# Designing a minibinder against a DUF695 protein

The target is a DUF695 domain-containing protein from Rhizobiaceae.

Target sequence: MKLLMAFFAAITAWVVPMNSNAKDIYFTATGQEDGNALIFRSLKAMPAGVHEADLPHRVVILWRYETDLNGMPDADANNAQIALEDALLPLDVNEIGRQMLVVTGNNRKAWLWYVKDFDSWLAQLNKRLTTSPAYPIDISHSYEPQWSSYKDFIAGVSGL

Starting binder: MKERIIKVGDNVLRVFEKDGEPIARLEADGEVYEAPLKFALELYESFAELVKDGVAEDVLRQMFYEMQSVFKMKV

Backbone model:
Amino acid sequence: MKLLMAFFAAITAWVVPMNSNAKDIYFTATGQEDGNALIFRSLKAMPAGVHEADLPHRVVILWRYETDLNGMPDADANNAQIALEDALLPLDVNEIGRQMLVVTGNNRKAWLWYVKDFDSWLAQLNKRLTTSPAYPIDISHSYEPQWSSYKDFIAGVSGL
Amino acid sequence: MKERIIKVGDNVLRVFEKDGEPIARLEADGEVYEAPLKFALELYESFAELVKDGVAEDVLRQMFYEMQSVFKMKV
């Protein structure tokens, strides 16, 4: 908590009026499910150079965990989840797939991806995780060339 | 490239321009976090609202971890 507060206090002491546009804009948001908080981390818009039909396969990586922290991961689960996400970072490219939305809370973390070819993406995921521990993940996929899941989420957080 | 440095305790915030874009870089606890300045300010506004509303500490801690992941993804 002190580190985050120090960071934000320093930002407010440094008000810079200059703006420049980044192509990939990220944000966080909150929600609720069954009385437990949810935290969303997401790209605000389609990545530059990506059309929906180029990455038509919706993939969800689901990590369920037990907790007494109001549905949030404990430190060990959080560190392992960060390690999983870091291991998959090389797959997060326009030609392979994009991680678009991450949901944390109510005893799970879920990563929503859109990928070009599910079998190829899954093979690369398995290769990237060869030296990793066996993470408790379930992977599901569906054909969603219109990106309806992502677009419905973005519409729901309007004003972002 | 000009750089502005703000120190708060042992934490160092650097603001500089990279390819025409203002970047915020936080150095803390042996880790480096970096993002466009505009996005860091938007995350600050979101977090400040949660603190003001008295959100449970466990939720605030997880929001901090998710914000750290945003900064890492920009590096």
């Amino acid at each position: 908590m002190k580190l985050l507060m120090a960071f934000f206090a320093a930002i407010t002491a440094w008000v810079v009026p200059m703006n420049s546009n980044a192509k990939d804009i990220y944000f966080t948001a909150t929600g609720q499910e069954d009385g437990n908080a949810l935290i969303f981390r997401s790209l605000k818009a389609m990545p530059a150079g990506v059309h929906e039909a180029d990455l038509p396969h919706r993939v969800v990586i689901l990590w369920r965990y037990e907790t007494d922290l109001n549905g949030m991961p404990d430190a060990d689960a959080n560190n392992a989840q960060i390690a999983l996400e870091d291991a998959l970072l090389p797959l997060d490219v326009n030609e392979i797939g994009r991680q678009m939305l991450v949901v944390t809370g109510n005893n799970r973390k879920a990563w929503l991806w859109y990928v070009k070819d599910f079998d190829s993406w899954l093979a690369q995921l398995n290769k990237r995780l060869t030296t990793s521990p066996a993470y408790p993940i379930d992977i599901s996929h569906s054909y969603e060339p219109q990106w309806s899941s992502y677009k419905d989420f973005i519409a729901g957080v309007s004003g972002l | 490239m000009k750089e502005r440095i703000i120190k708060v305790g042992d934490n160092v915030l650097r603001v500089f321009e990279k390819d025409g874009e203002p970047i915020a870089r936080l150095e803390a606890d042996g880790e480096v976090y970096e993002a466009p300045l505009k996005f860091a300010l938007e995350l600050y506004e979101s977090f400040a609202e949660l603190v003001k509303d008295g959100v449970a500490e466990d939720v605030l801690r997880q929001m901090f971890y998710e914000m750290q992941s945003v900064f890492k993804m920009k590096v």

All structures and binding effects described here are computer predictions, not measurements.

## Round 1

Problem: What does p.Ser69Arg, in the binder's second helix, do to the starting design?

Solution: It gives a better predicted binder and is kept. Ser69 only rested against target Arg41. In a shifted pose, the longer, positive arginine reaches target Ile82 and forms salt bridges with Glu85 and Asp86 on a target helix. These probably outweigh the repulsion from nearby Arg41.

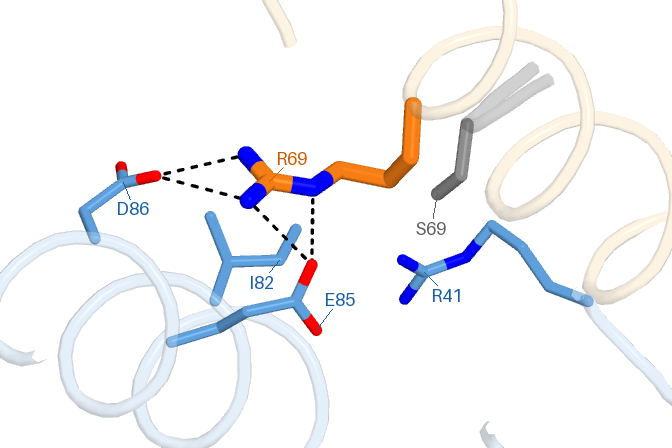
Binder p.Ser69Arg, with the old side chain gray, the new one orange, and target Arg41, Ile82, Glu85 and Asp86 blue. Dashes in these pictures mark polar contacts in a single prediction; a bond that most other predictions lack is treated as absent in the text.

## Round 2

Problem: How does the best design so far respond to p.Phe39Asn + p.Met63Gln?

Solution: The pair is predicted to be very helpful and carries forward. Phe39, in a binder loop, had no lasting contact, whereas asparagine hydrogen-bonds to the backbone of target Trp14 and Val16. On the second helix, Gln63 retains methionine's contact with target Ile39 and turns packing against target Thr28 into a hydrogen bond. Both amides find polar partners as the pose shifts, so either could account for the gain.

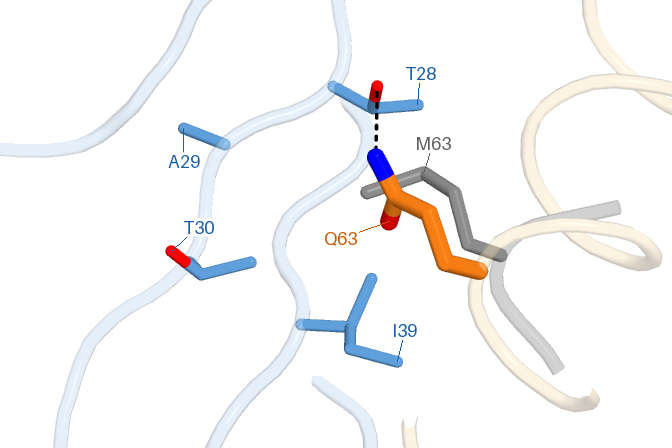
Binder p.Met63Gln with target Thr28, Ala29, Thr30 and Ile39.

## Round 3

Problem: What follows from p.Asp58Phe in the second helix?

Solution: The variant is a much poorer predicted binder and is dropped. Asp58 lay against target Leu69 and hydrogen-bonded to Asn70 in the same target loop. Phenylalanine cannot make that bond, but the variant has no reliable pose from which to confirm the cause.

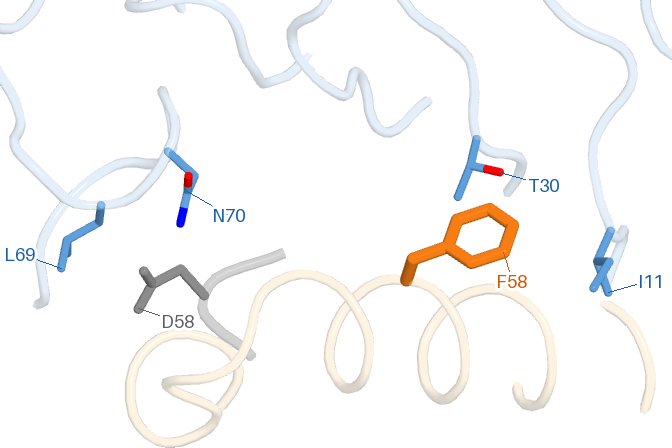
Binder p.Asp58Phe laid onto the earlier design's pose, with target Ile11, Thr30, Leu69 and Asn70.

## Round 4

Problem: What is the effect of p.Ala56Asp + p.Gln63Phe + p.Arg69Ser?

Solution: The combination is predicted to be harmful and is set aside. The pose moves, and Asp56, in a binder loop, hydrogen-bonds to target Asn70, which alanine only grazed. Phe63 packs against target Trp14, Thr28, Thr30 and Ile39 but lacks glutamine's hydrogen bond, while Ser69 gives up both salt bridges. The new contacts apparently fail to repay those losses.

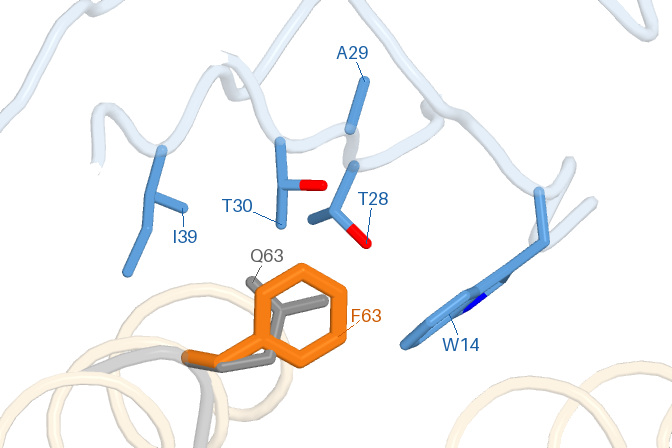
Binder p.Gln63Phe with target Trp14, Thr28, Ala29, Thr30 and Ile39.

## Round 5

Problem: How does p.Asn39Leu + p.Arg69Tyr compare with the best design so far?

Solution: It is a far poorer predicted binder, so Asn39 and Arg69 stay. Leucine's side chain cannot hydrogen-bond to the target backbone and finds no stable contact in the altered pose. Tyr69 still reaches the target helix and hydrogen-bonds to its Asp86, but has no charge for salt bridges. Either loss may matter.

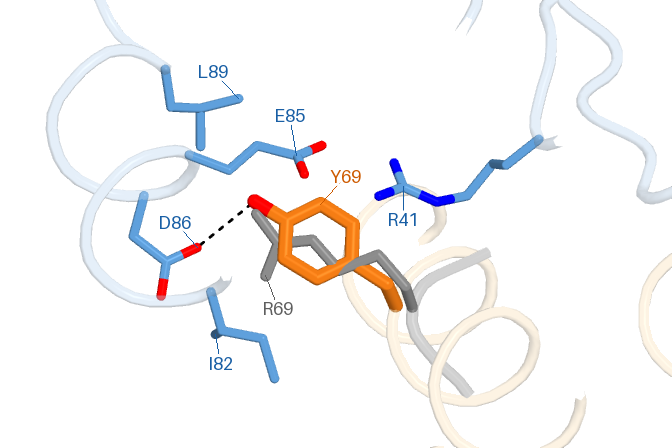
Binder p.Arg69Tyr with target Arg41, Ile82, Glu85, Asp86 and Leu89.

## Round 6

Problem: What comes of p.Arg61Ile + p.Gln68Arg, both in the second helix?

Solution: A better predicted binder results and becomes the best design so far. Neither original residue held on to the target. Ile61 does not either, and Arg68 merely brushes target Ile82, so the contacts do not explain the gain.

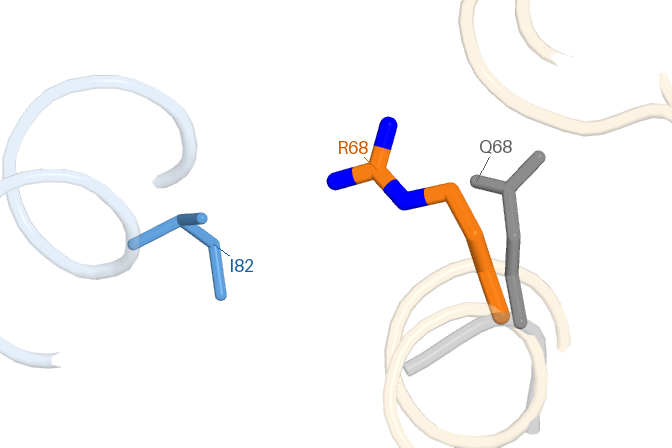
Binder p.Gln68Arg with target Ile82.

## Round 7

Problem: How does p.Asp58Phe fare in this updated design?

Solution: It is again predicted to be harmful, though less severely, and Asp58 remains. This time the ring settles against target Leu69, Asn70 and Met72, without aspartate's hydrogen bond to Asn70. Both attempts suggest that this target loop prefers a small polar partner to a bulky ring.

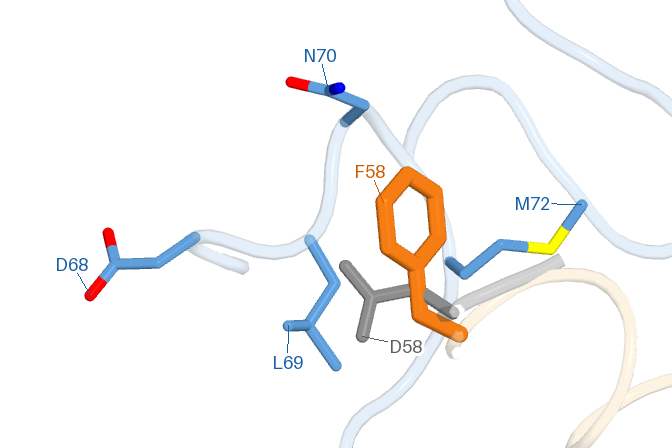
Binder p.Asp58Phe with target Asp68, Leu69, Asn70 and Met72.

## Round 8

Problem: What happens with p.Asp29Gln + p.Leu43Lys?

Solution: The pair is predicted to be very harmful and is discarded. Gln29, in a binder loop, hydrogen-bonds to target Asn79, which aspartate scarcely reached. On the first helix, however, Lys43 loses leucine's packing against target Ala13. The pose shifts, and binder Lys74 leaves target Tyr26. A charge may be ill suited to the nonpolar contact that Leu43 made.

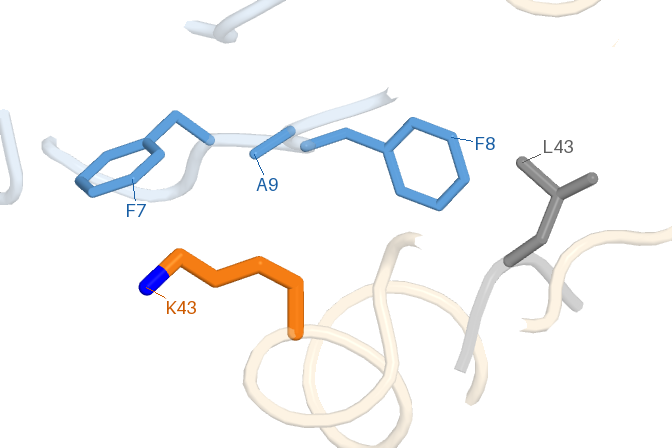
Binder p.Leu43Lys, with the old binder laid onto the new pose and target Phe7, Phe8 and Ala9 drawn.

## Round 9

Problem: Where does p.Arg68Ala + p.Phe71Ile lead?

Solution: It leads to a much poorer predicted binder, which is not kept. Ala68 loses a light touch on target Ile82, and Ile71 loses phenylalanine's contact with target Val15, perhaps because it is shorter. As the binder moves, its Gln62 also loses a hydrogen bond to target Asn78, and its Lys74 parts from target Tyr26.

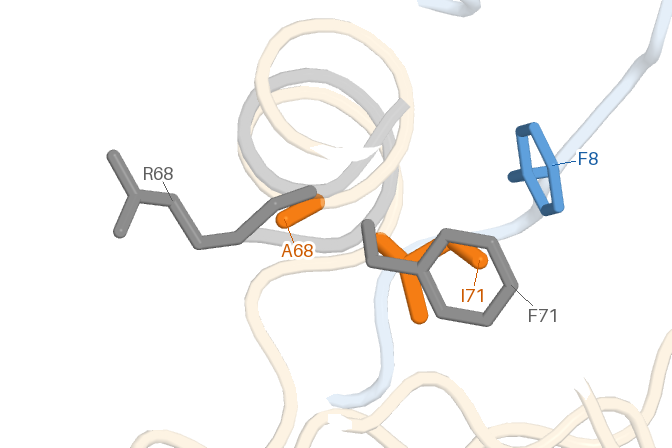
Binder p.Arg68Ala + p.Phe71Ile, with the old binder laid onto the new pose and target Phe8 drawn.

## Round 10

Problem: What does p.Glu66Asp + p.Arg69Ser do in the second helix?

Solution: Together they are predicted to be very harmful, and both are rejected. Asp66 keeps glutamate's salt bridges to target Arg41 and Lys109 but, one carbon shorter, misses the hydrogen bond to target Thr104 and the packing against target Ile39. Ser69 again forfeits arginine's salt bridges. The pose changes, and binder Val70 and Lys74 come off target Tyr26. Reach probably matters here as well as charge.

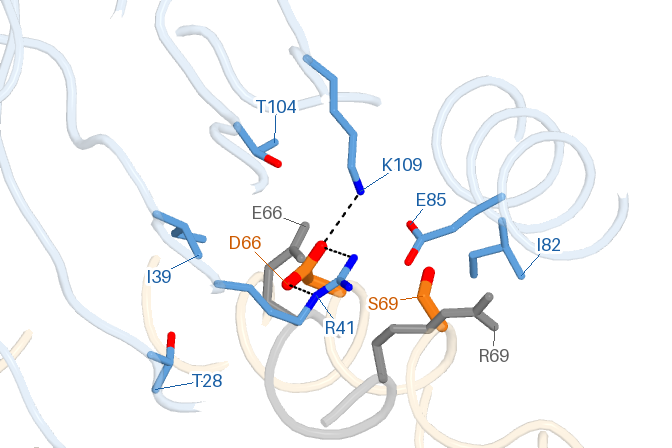
Binder p.Glu66Asp + p.Arg69Ser with target Thr28, Ile39, Arg41, Ile82, Glu85, Thr104 and Lys109.

## Round 11

Problem: How does p.Glu42Trp, in the first helix, affect the design?

Solution: It yields a poorer predicted binder and goes no further. Neither side chain contacts the target consistently. Binder Lys72 loses its salt bridge with target Asp86, but nothing at position 42 explains why.

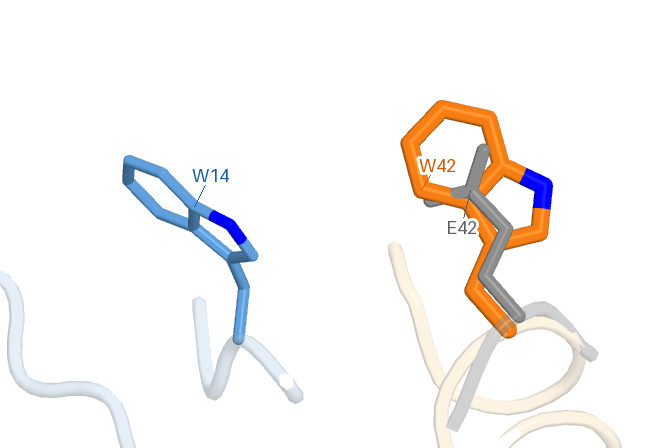
Binder p.Glu42Trp with target Trp14.

## Round 12

Problem: What results from p.Ala35Leu + p.Glu42Ile + p.Ser46Gly?

Solution: The trio is predicted to be helpful and is adopted. Leu35, on a binder strand, and Ile42 lightly touch target Val15 and Thr12 respectively, where their predecessors had no regular contact. Gly46, in the first helix, gives up serine's hydrogen bond to the backbone of target Thr12. Nonpolar side chains may suit this mostly hydrophobic target stretch, but such faint contacts leave the gain largely unexplained.

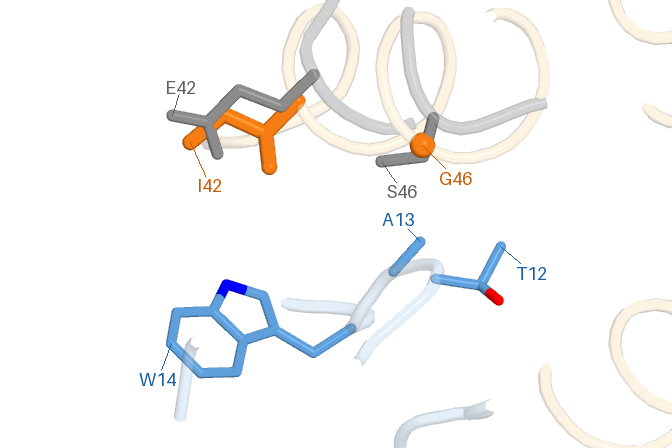
Binder p.Glu42Ile + p.Ser46Gly with target Thr12, Ala13 and Trp14.

## Round 13

Problem: What is the outcome of p.Pro36Asp + p.Ile42Leu?

Solution: The result is a far poorer predicted binder, so neither mutation stays. Pro36, on a binder strand, packed against target Met18 and shared a backbone hydrogen bond with it. Asp36 does neither, and Leu42 loses a faint contact with target Thr12. In the shifted pose, binder Leu37 leaves target Val15, and binder Lys38 loses its backbone bond to target Val16. Proline's rigidity may have helped align this segment.

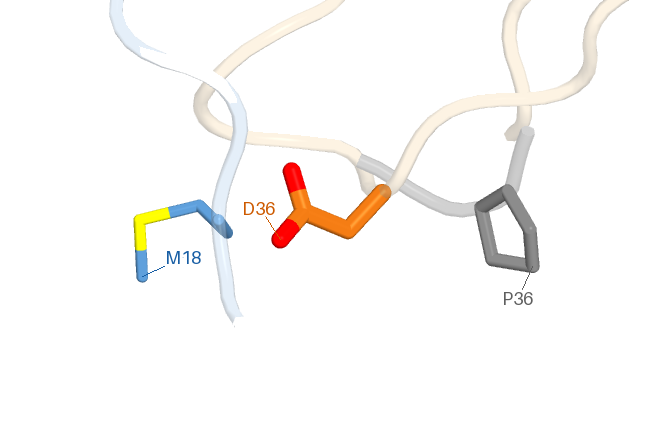
Binder p.Pro36Asp, with the old binder laid onto the new pose and target Met18 drawn.

## Round 14

Problem: How does the second helix respond to p.Val59Phe + p.Phe71Asp?

Solution: The change is predicted to be very harmful and is abandoned. Val59 nestled among target Ala37, Ile39 and Met72, while Phe71 covered target Val15. No dependable pose emerges, so crowding at 59 and a charge beside a hydrophobic residue at 71 are only possible causes.

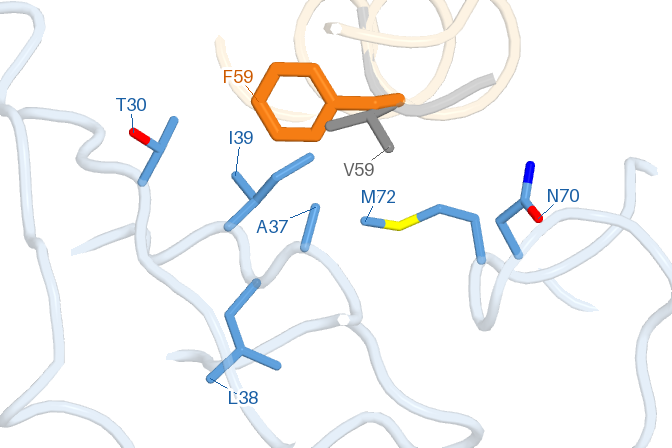
Binder p.Val59Phe with target Thr30, Ala37, Leu38, Ile39, Asn70 and Met72.

## Round 15

Problem: What does p.Asp29Leu + p.Met67Glu bring?

Solution: It brings a much poorer predicted binder and is left behind. Leu29 loses a marginal contact with target Asn79. Met67, on the second helix, packed against target Ala13 and Thr28, whereas glutamate hydrogen-bonds to Thr28 and meets target Trp14. The binder shifts, gaining first-helix contacts while its Glu21 and Pro36 release target Met18. A charge in this largely nonpolar spot may drive the rearrangement.

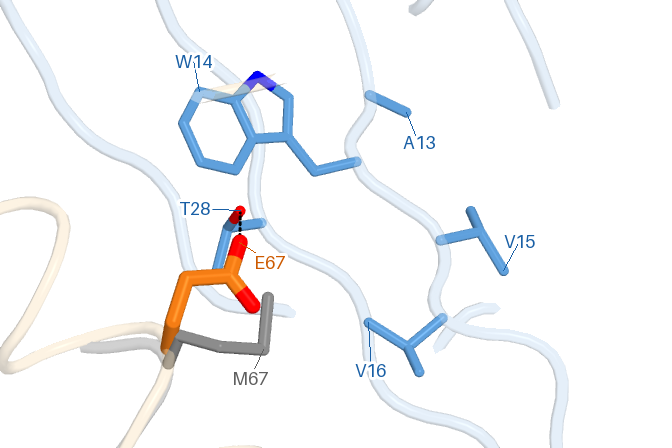
Binder p.Met67Glu with target Ala13, Trp14, Val15, Val16 and Thr28.

## Round 16

Problem: How does p.Lys38Trp + p.Met67Asp + p.Arg68Trp fare?

Solution: The set is predicted to be very harmful and is not retained. Lys38, in a binder loop, packed against target Val16 and Met18, Met67 against target Ala13 and Thr28, and Arg68 skimmed target Ile82. The variant's pose is too uncertain to interpret, although an acid at 67 has now accompanied two large setbacks.

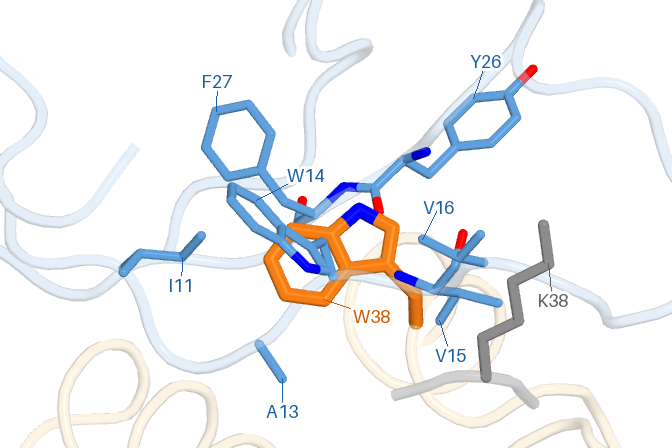
Binder p.Lys38Trp laid onto the earlier design's pose, with target Ile11, Ala13, Trp14, Val15, Val16, Tyr26 and Phe27.

## What this target wants from a binder

The best design overall comes from round 12 and retains the mutations of rounds 1, 2 and 6. It is a far better predicted binder than the start, with a confidently modelled interface.

Final binder: MKERIIKVGDNVLRVFEKDGEPIARLEADGEVYELPLKNALILYEGFAELVKDGVAEDVLIQQFYEMRRVFKMKV

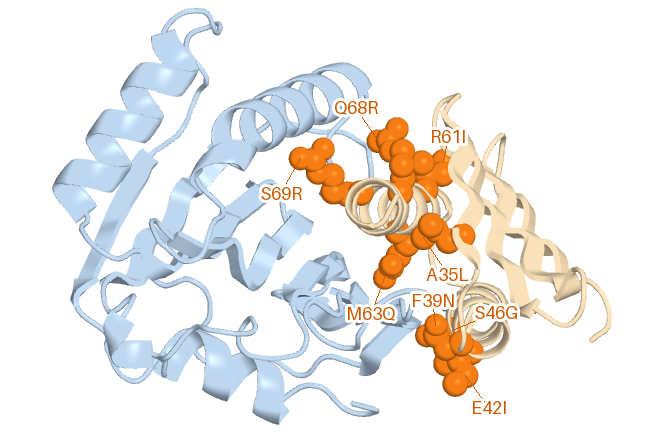
The whole final complex, with the target pale blue, the binder pale orange and side chains that differ from the start as orange spheres.

The predictions favor a second helix that matches the target's charges with long side chains: Glu66 for target Arg41 and Lys109, and Arg69 for target Glu85 and Asp86, supported by binder Lys72. They favor hydrogen-bonding side chains at binder positions 58, 62 and 63, facing target Asn70, Asn78 and Thr28 respectively. Nonpolar packing comes from the binder's compact Val59, flexible Met67 and aromatic Phe71, along with Leu43 on the first helix.

They also favor keeping binder Pro36 to Asn39 alongside target Trp14 to Met18, where the binder's backbone and the Asn39 amide hydrogen-bond to the target's backbone.

The clearest things to avoid are phenylalanine at binder position 58 and tryptophan at 42, each tested alone. Combined mutations also argue, less directly, against charges at 36, 43, 67 or 71, bulk at 59, shorter side chains at 66 or 69, and the loss of the amides at 39 and 63.